The surface covered by this binder lies on the FlgD Ig-like domain-containing protein from Streptomyces, of which the sequence here may be a single domain. Its strands offer small hydrophobic side chains alongside glutamates and glutamines, while its loops add glycine, alanine, proline and a scattering of polar and charged groups.

Target sequence: MKLPATDQNTGGSNGRWAVDRFGGHIAYLNGTYGEVSIVPSGVPTSPLAQMEAQVYSPSVIGRSMPWAPVWQLNKPSTWTLALTTGSGTVLRTLTGSSTGAAVRPAWDGTTDTGAGAGSGPFTWRLTAHPRDGQGPDLTLSGTITLG

The starting design, a helical minibinder of 94 residues: HRRRRNYSRREIRRVRRLFMRLARERTPSIFRYIRRVLQNEYGMSRREALDILDDFYELLFDFAEDAAKGLTRRVVRSFNDRLDDIIDKVLAAR

Predicted starting complex, target first:
């Protein structure tokens, strides 16, 4: 089976594999039924971008439930999430790294010292650094109210 | 991980095409379109659909990493096996 635009032999053992000349896409036969699959060959080169809004974004969260937003990005990142009072004081900094593309922190409403942050509105700021090293950091911000 | 029902080849191929489209074109509009399909046609909640799409993104980046070291039958078989698992989750949610 041949791909009309991207067929390039890569030395596969029975000719069921092809990669385009520049390594951009991989084509292969999928199983015994002759289905052709096309996937990207390699490293995503697009800048970090948000694909969706967070899954849960309530304006108020109770103390028994952590704030666990999801930011769906387009590639893996290392990230920092800062929670700030209205006065500009950073109370909590969370950090992490994603193996997929989504950023999935959890904040239990505590400060960096472990004390409760108290009720009220907080500003959050997410800074995500692309793990592939390509493109600028992505910064997102918003508010959350702890009830 | 175990299949609960036998699904037709046509059903499996349809879901597979959705993910393969996302693999080829990772734009916000395609992502959102596929998320809506998972919700509207397969009965997933928004969170379930986003979790499934993130599972696929993780698979894609694992594959990209492995393929960069050498595109082998093992690497492609691993990709297809994991994608089949994701497809099974989508079909099971219906």
């Amino acid at each position: 089976m041949k791909l009309p635009a991207t067929d390039q032999n890569t030395g596969g053992s029975n000719g069921r594999w092809a990669v385009d000349r520049f390594g951009g896409h991989i084509a292969y036969l999928n199983g015994t039924y002759g289905e052709v699959s096309i996937v990207p060959s390699g490293v995503p080169t697009s800048p970090l971008a948000q694909m969706e809004a967070q899954v849960y974004s309530p304006s108020v969260i109770g103390r028994s439930m952590p704030w666990a937003p999801v930011w769906q990005l387009n590639k893996p990142s290392t990230w920092t999430l800062a929670l700030t009072t209205g006065s500009g004081t950073v109370l909590r900094t969370l950090t992490g790294s994603s193996t997929g593309a989504a950023v999935r922190p959890a904040w239990d409403g505590t400060t960096d010292t472990g004390a409760g942050a108290g009720s009220g509105p907080f500003t959050w700021r997410l800074t995500a650094h692309p793990r592939d090293g390509q493109g600028p950091d992505l910064t997102l911000s918003g508010t959350i109210t702890l009830g | 991980h175990r299949r609960r029902r036998n699904y037709s080849r046509r059903e499996i191929r349809r879901v597979r095409r959705l993910f393969m489209r996302l693999a080829r074109e990772r734009t916000p509009s395609i992502f959102r379109y596929i998320r809506r399909v998972l919700q509207n046609e397969y009965g997933m909640s928004r969170r379930e659909a986003l979790d499934i799409l993130d599972d696929f993104y993780e698979l894609l980046f694992d594959f990209a990493e492995d393929a960069a070291k050498g595109l082998t039958r093992r690497v492609v078989r691993s990709f297809n096996d994991r994608l089949d698992d994701i497809i099974d989750k989508v079909l099971a949610a219906r």

All structures and binding effects described here were predicted, and none were measured. A script chose the mutations, and each mutant was built from and compared with the baseline, meaning the best design up to that point.

## Mutant 1

R26->Y, R32->F and R73->S were together expected to reduce affinity. They removed positive charges from a binder loop, helix 2 and helix 4. Neither the starting design nor the mutant could be placed reliably on the target, so contacts could not explain the result.

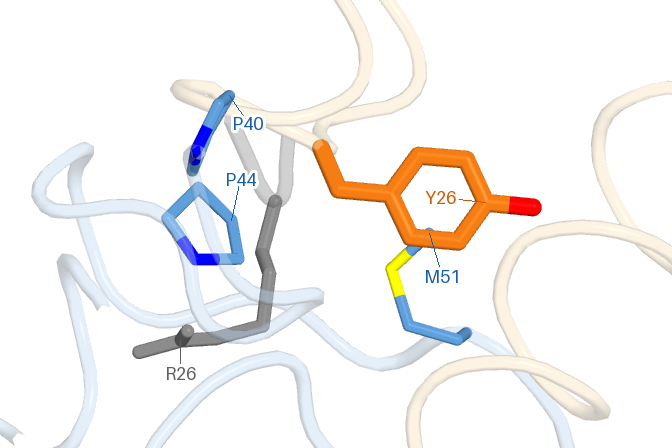
R26->Y is shown with target P40, P44 and M51, with the old side chain in gray, the new one in orange and target residues in blue. These views use one predicted model apiece and draw its polar contacts as dashes; the text goes by what most predictions agree on, which may be fewer bonds.

## Mutant 2

With R26->V, P28->Y and L50->V, the prediction was for reduced affinity. The loop lost a charge, helix 2 traded proline for an aromatic ring, and helix 3 received a smaller side chain. The binding mode remained uncertain, and the starting design stayed the baseline.

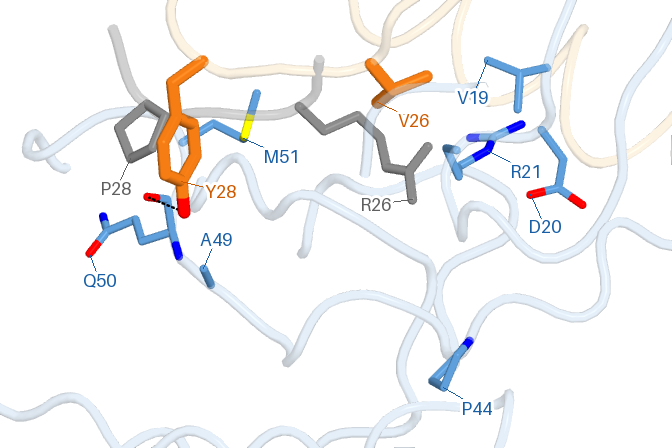
R26->V and P28->Y are shown with target residues including V19, D20, R21 and M51.

## Mutant 3

R9->E, R13->Q and R47->K were expected to leave affinity about the same. The first two made helix 1 less positive, while the third preserved a charge in helix 3. No dependable interface emerged, and none was kept.

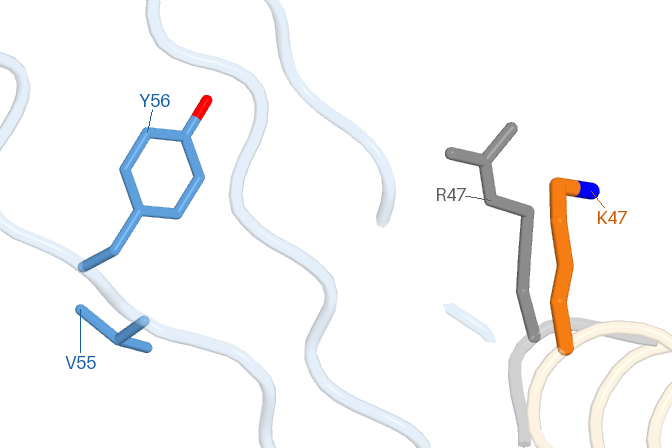
R47->K is shown with target V55 and Y56.

## Mutant 4

The combination of F31->I, E58->D, F61->Y and F63->G was expected to reduce affinity. Glycine tends to destabilize helices, so it may have loosened helix 3, though there were no trustworthy contacts to examine. The baseline was unchanged.

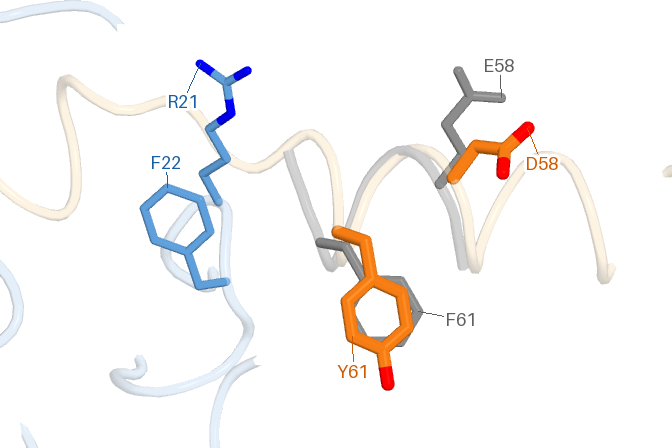
F61->Y and E58->D are shown with target R21 and F22, with the old binder superimposed on the new pose.

## Mutant 5

R24->A, T27->Q and A64->S were expected to enhance affinity greatly. The binder, previously hard to place, now took up a defined position. Its A24, in helix 1, rested against target A18. Q27 in the loop brushed target M51, and S64 in helix 3 grazed target G23.

Replacing a long, charged arginine with alanine may have let helix 1 approach a small hydrophobic spot, but the three effects could not be separated. This mutant became the baseline.

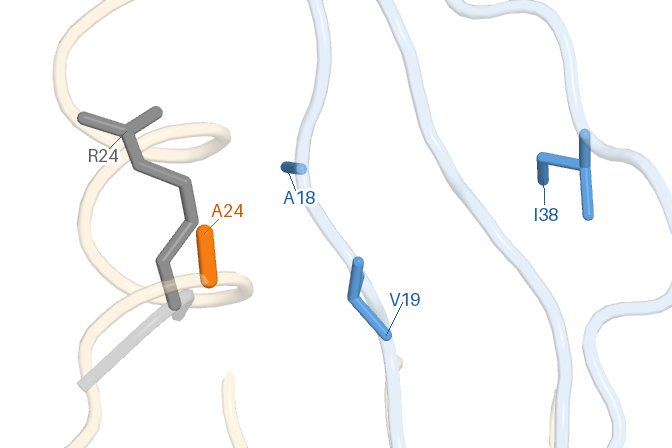
R24->A is shown with target A18, V19 and I38.

## Mutant 6

For R35->E, A67->H and F79->Y, a large reduction in affinity was expected. In the baseline, binder R35 formed a salt bridge with target E52, A67 lay against target H25, and F79 covered target V36 and I38.

The mutant had no reliable placement and was dropped. Plausibly, glutamate repelled target E52, while tyrosine brought a hydroxyl to a hydrophobic patch with little to satisfy it.

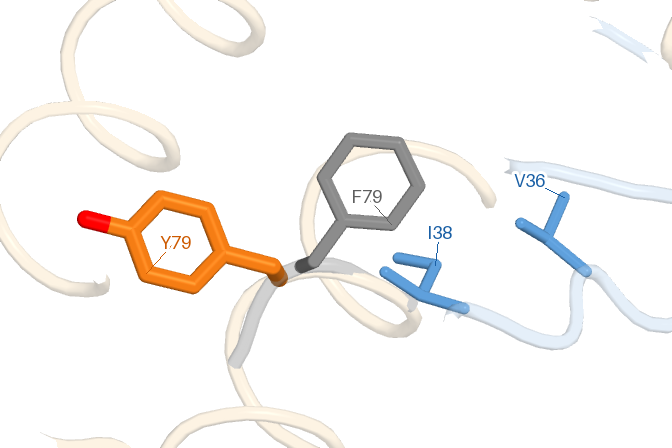
F79->Y is shown with target V36 and I38, with the mutant superimposed on the baseline pose.

## Mutant 7

R9->I, R35->K, F61->Y and L83->I were expected to reduce affinity sharply. Binder R9 had leaned on target Y33, R35 had paired with target E52, and F61 had nestled against target P76, R131 and D132. L83 had no lasting contact.

The mutant's position became uncertain, and the baseline stood. Even conservative changes may have mattered, since lysine lacks arginine's broad hydrogen-bonding head and tyrosine adds a polar tip to the ring.

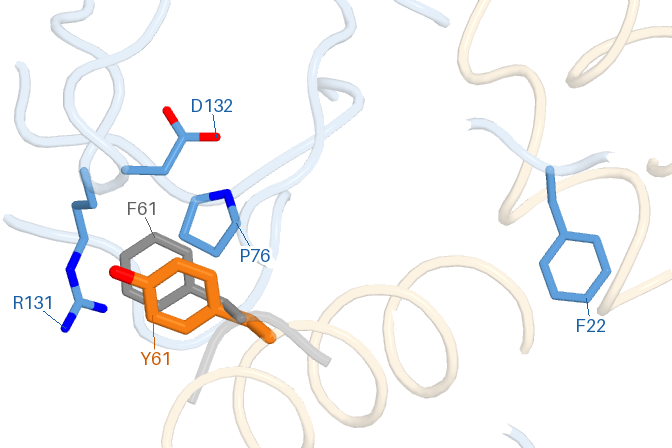
F61->Y is shown with target F22, P76, R131 and D132.

## Mutant 8

Introducing R13->A, A23->P, R46->K and L60->E was expected to reduce affinity greatly. Binder R46 had formed a salt bridge with target E52 and rested on target Q54, whereas the other three only skimmed the target.

No clear binding mode survived, and the set was discarded. Lysine may have weakened the salt bridge, or proline, which lacks a backbone NH, may have disrupted helix 1.

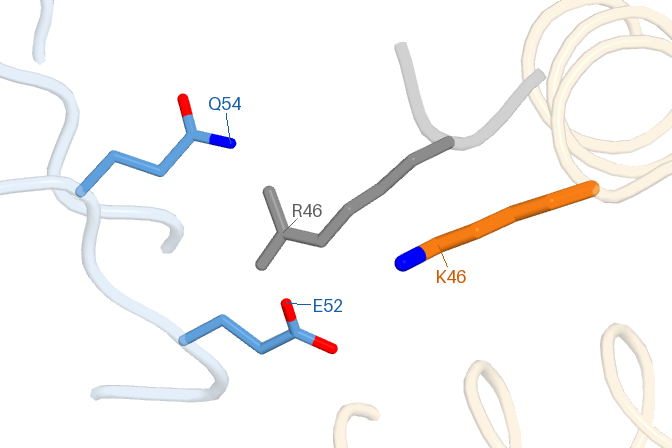
R46->K is shown with target E52 and Q54, with the mutant overlaid on the baseline pose.

## Mutant 9

R26->P, E65->Q and K69->P were expected to enhance affinity. Binder R26 had made a salt bridge with target D20 and lain against target F22, while P26 only brushed target M51. Q65 gained a light touch on target D132, and position 69 remained without a steady partner. The binder shifted, losing the contacts of its M20 and F79 with target V36 and of its A24 with target A18.

These contacts did not explain the gain, although the prolines may have stiffened the binder's loops. All three mutations entered the baseline.

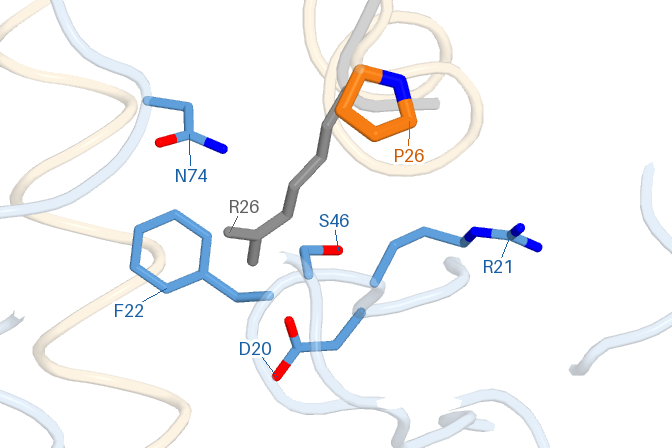
R26->P is shown with target D20, R21, F22, S46 and N74.

## Mutant 10

With A23->G, P28->A, D54->N and Y57->R, affinity was expected to fall steeply. Binder D54 had been closely engaged, hydrogen bonding to target Q72 and the backbone of target A101 and A102, and forming a salt bridge with target R104. Binder Y57 had covered target M51, N74 and A101, and P28 had also met that methionine.

Asparagine cannot supply aspartate's charge, and arginine may have been a poor substitute for the ring. The mutant could not be positioned with confidence and was set aside.

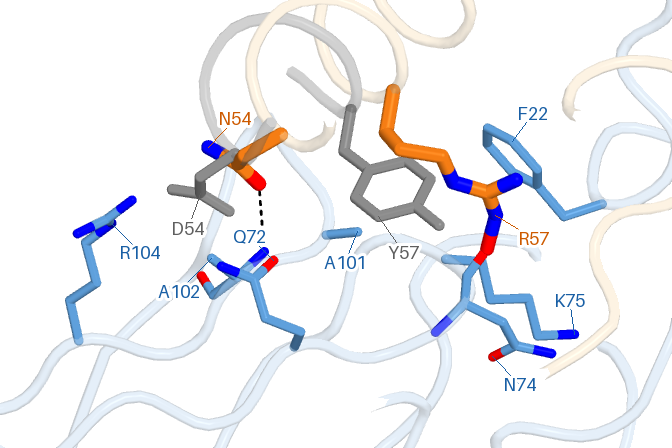
D54->N and Y57->R are shown with target residues including Q72, N74, A101, A102 and R104.

## Mutant 11

P28->R, L50->F and D54->A were expected to reduce affinity greatly. Alanine removed the carboxylate behind binder D54's polar network, arginine put a charge where P28 had met target M51, and phenylalanine added bulk where L50 had grazed target E52 and Q72.

The binding mode was again unresolved, and the baseline held. Both this mutant and the previous one altered positions 28 and 54, so neither position could be blamed alone.

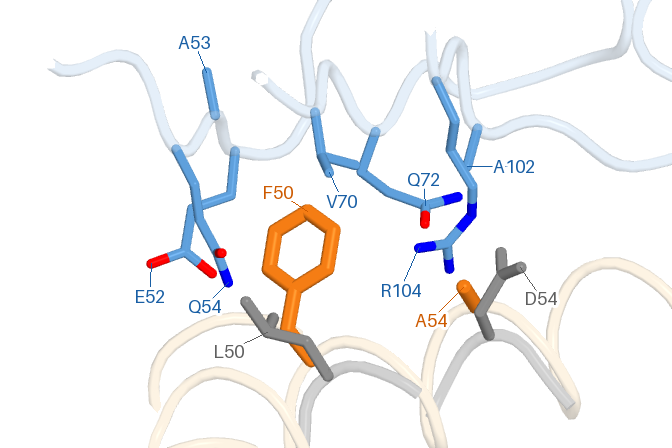
D54->A and L50->F are shown with target residues including E52, Q72, A102 and R104.

## Mutant 12

The set A24->R, Y57->L, V76->I and K89->V was expected to enhance affinity. In a shifted pose, binder L57 kept tyrosine's contacts with target N74 and A101 but gave up target M51. I76 in helix 4 newly brushed target V36. Positions 24 and 89 had no steady contacts before or after.

Leucine may have fitted more easily against the target's loops, though that was not tested alone. All four mutations were carried forward, restoring the original arginine at position 24.

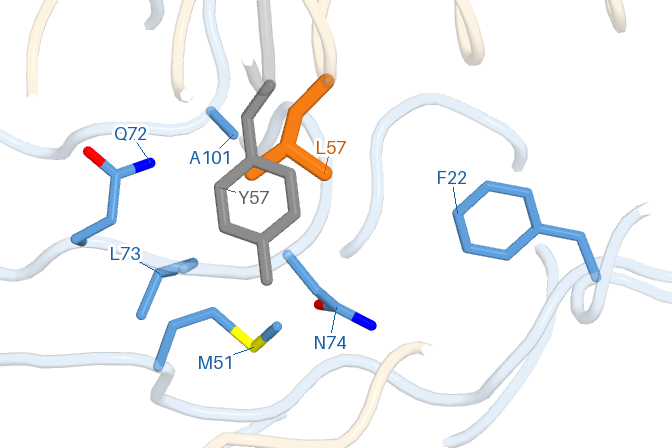
Y57->L is shown with target residues including M51, N74 and A101.

## Mutant 13

E25->W, P26->Q and F61->W were expected to reduce affinity. Binder Q26 gained a hydrogen bond to target N74, W61 added target K75 to the old ring's partners, and W25 found no steady contact. Binder F63 and F79 also reached target P40.

As the binder shifted, however, its D51 lost a salt bridge with target R104, and its D54 lost contact with target G100 and a hydrogen bond to the A101 backbone. Those losses may have outweighed the added packing, and the mutant was not kept.

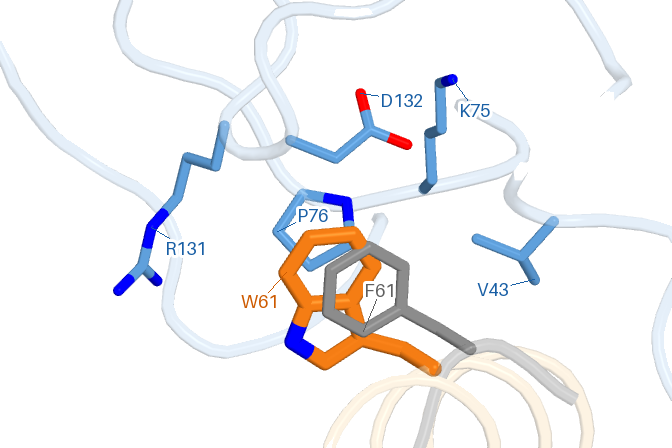
F61->W is shown with target V43, K75, P76, R131 and D132.

## Mutant 14

For E58->A, Q65->M, A67->E and L83->M, the expectation was reduced affinity. Binder E58 had hydrogen bonded to target T99 and rested against T99 and G100, which alanine scarcely reached. The pose moved, with M65 pressing more closely on target D132, M83 losing a faint contact with target V36, and position 67 still unengaged.

The contacts did not single out a cause, and the baseline remained.

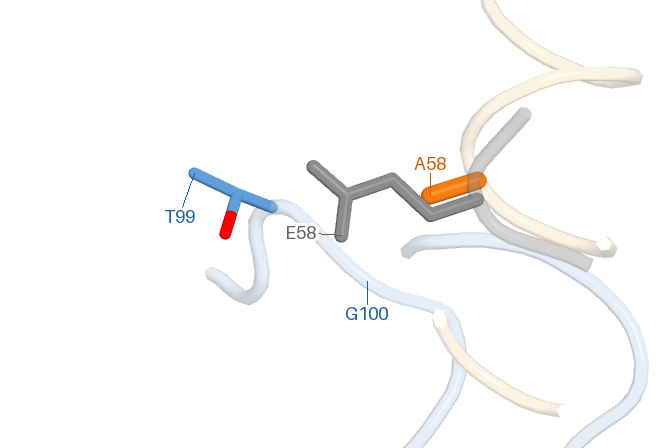
E58->A is shown with target T99 and G100.

## Mutant 15

E25->W, F31->W, Q65->R and F79->Y were expected to reduce affinity by a wide margin. Binder W31 retained contacts with target M51, E52 and Q72 and added a hydrogen bond to E52. Y79, however, lost phenylalanine's hold on target V36 and I38. R65 merely grazed target R21, and W25 had no stable partner.

The shifted binder gained hydrogen bonds from its loop to target S46 and N74, but its R32, D51 and D54 lost contacts with target E52, R104 and G100, respectively. The new bonds apparently did not compensate, and the set was dropped.

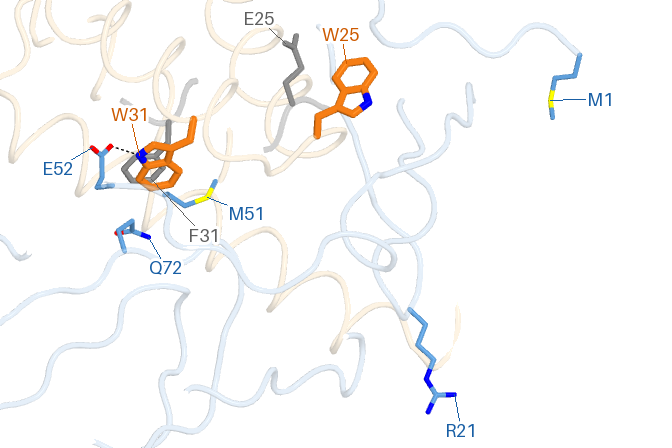
F31->W and E25->W are shown with target M1, R21, M51, E52 and Q72.

## Mutant 16

With L50->H, E58->V, F63->L and I76->V, affinity was expected to stay roughly level. Binder H50 gained a hydrogen bond to target E52, while V58 lost the one to target T99 but stayed against G100. In the shifted pose, position 63 moved from target I38 to A18 and V19, position 76 left target V36, and D54 no longer packed against target Q72.

Gains and losses may have cancelled, suggesting that the bond to target T99 was replaceable. The baseline was retained.

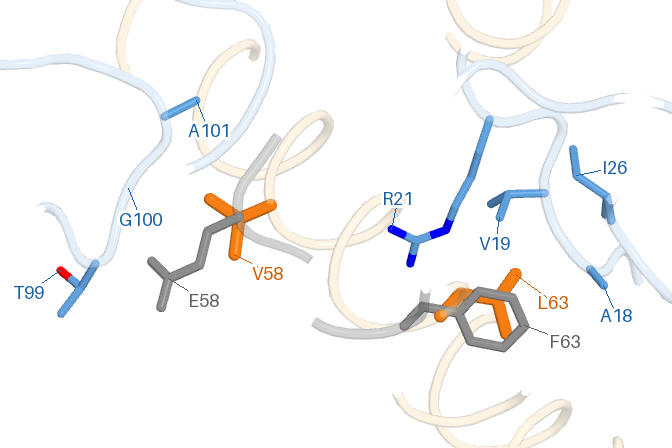
E58->V and F63->L are shown with target residues including A18, V19, T99 and G100.

## Mutant 17

The binder mutations R21->E, P26->A, L57->F and I76->V were expected to reduce affinity greatly. The binder adopted a different pose, in which none of the four made steady contact. Gone were L57's packing against target N74 and A101 and the lighter touches of P26 and I76.

A rigid ring may have suited position 57 less well than leucine, but tyrosine had been accommodated there earlier, so size alone was an unlikely explanation. The mutant was discarded.

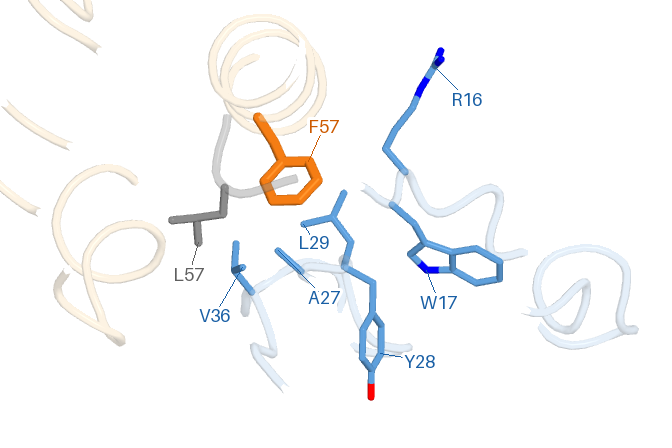
L57->F is shown with target residues including W17, Y28, L29 and V36, with the old binder overlaid on the new pose.

## Mutant 18

R9->K, P26->R and F79->Y were expected to cause a large reduction in affinity. Binder R9 had brushed target T32, P26 had skimmed target S46 and M51, and F79 had covered target V36 and I38. The mutant lacked a dependable pose and was not adopted.

Every mutant carrying F79->Y fared much worse than its baseline. That pointed to an unwelcome hydroxyl, although the mutation never appeared alone.

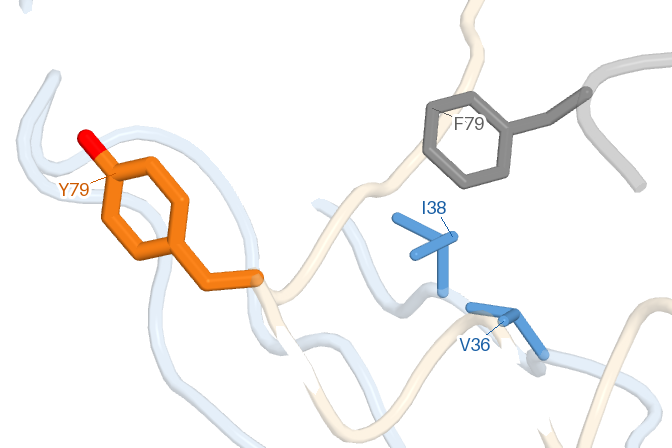
F79->Y is shown beside target V36 and I38, with the mutant placed on the baseline pose.

## What the target wants

The best design was mutant 12, with predicted affinity far above that of the start and a confidently modelled interface. It carried R26->P, T27->Q, Y57->L, A64->S, E65->Q, K69->P, V76->I and K89->V.

Final sequence: HRRRRNYSRREIRRVRRLFMRLAREPQPSIFRYIRRVLQNEYGMSRREALDILDDFLELLFDFSQDAAPGLTRRVIRSFNDRLDDIIDVVLAAR

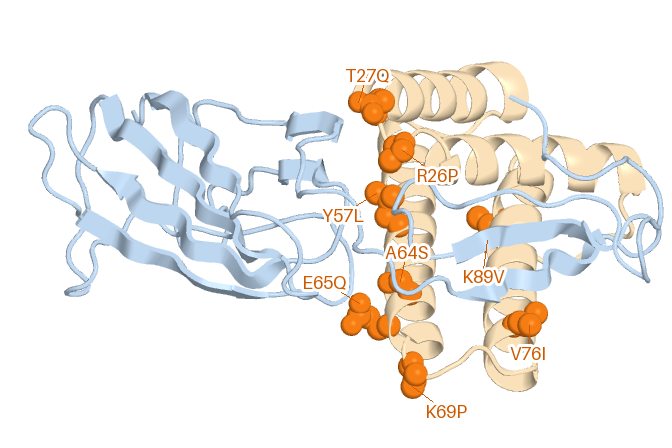
The final complex is shown with the target in pale blue, the binder in pale orange and the side chains that differ from the start as orange spheres.

Most residues carrying the final interface were present from the start, and because mutations came in groups, individual preferences remained inferences. The predictions favored acidic side chains on binder helix 3: D54 for target Q72 and the A101 and A102 backbone, D51 for target R104 and, less strictly, E58 for target T99. They also favored arginines at binder positions 35 and 46 to pair with target E52, with R32 packed alongside.

Around those polar contacts, the models favored hydrophobic side chains: binder P28 and F31 on target M51, L57 on target N74 and A101, F61 on target P76, R131 and D132, F63 on target I38, and F79 on target V36 and I38. Binder R16 and N80 added hydrogen bonds to the target backbone at G34 and V36, respectively.

The predictions disfavored sets that removed the charge at binder position 54, replaced the arginine at 35 or 46 even with lysine, or exchanged the phenylalanines at 31, 61 or 79 for larger, more polar rings. Added contacts did not raise predicted affinity when they came with a shift that cost D51 its salt bridge and D54 part of its grip.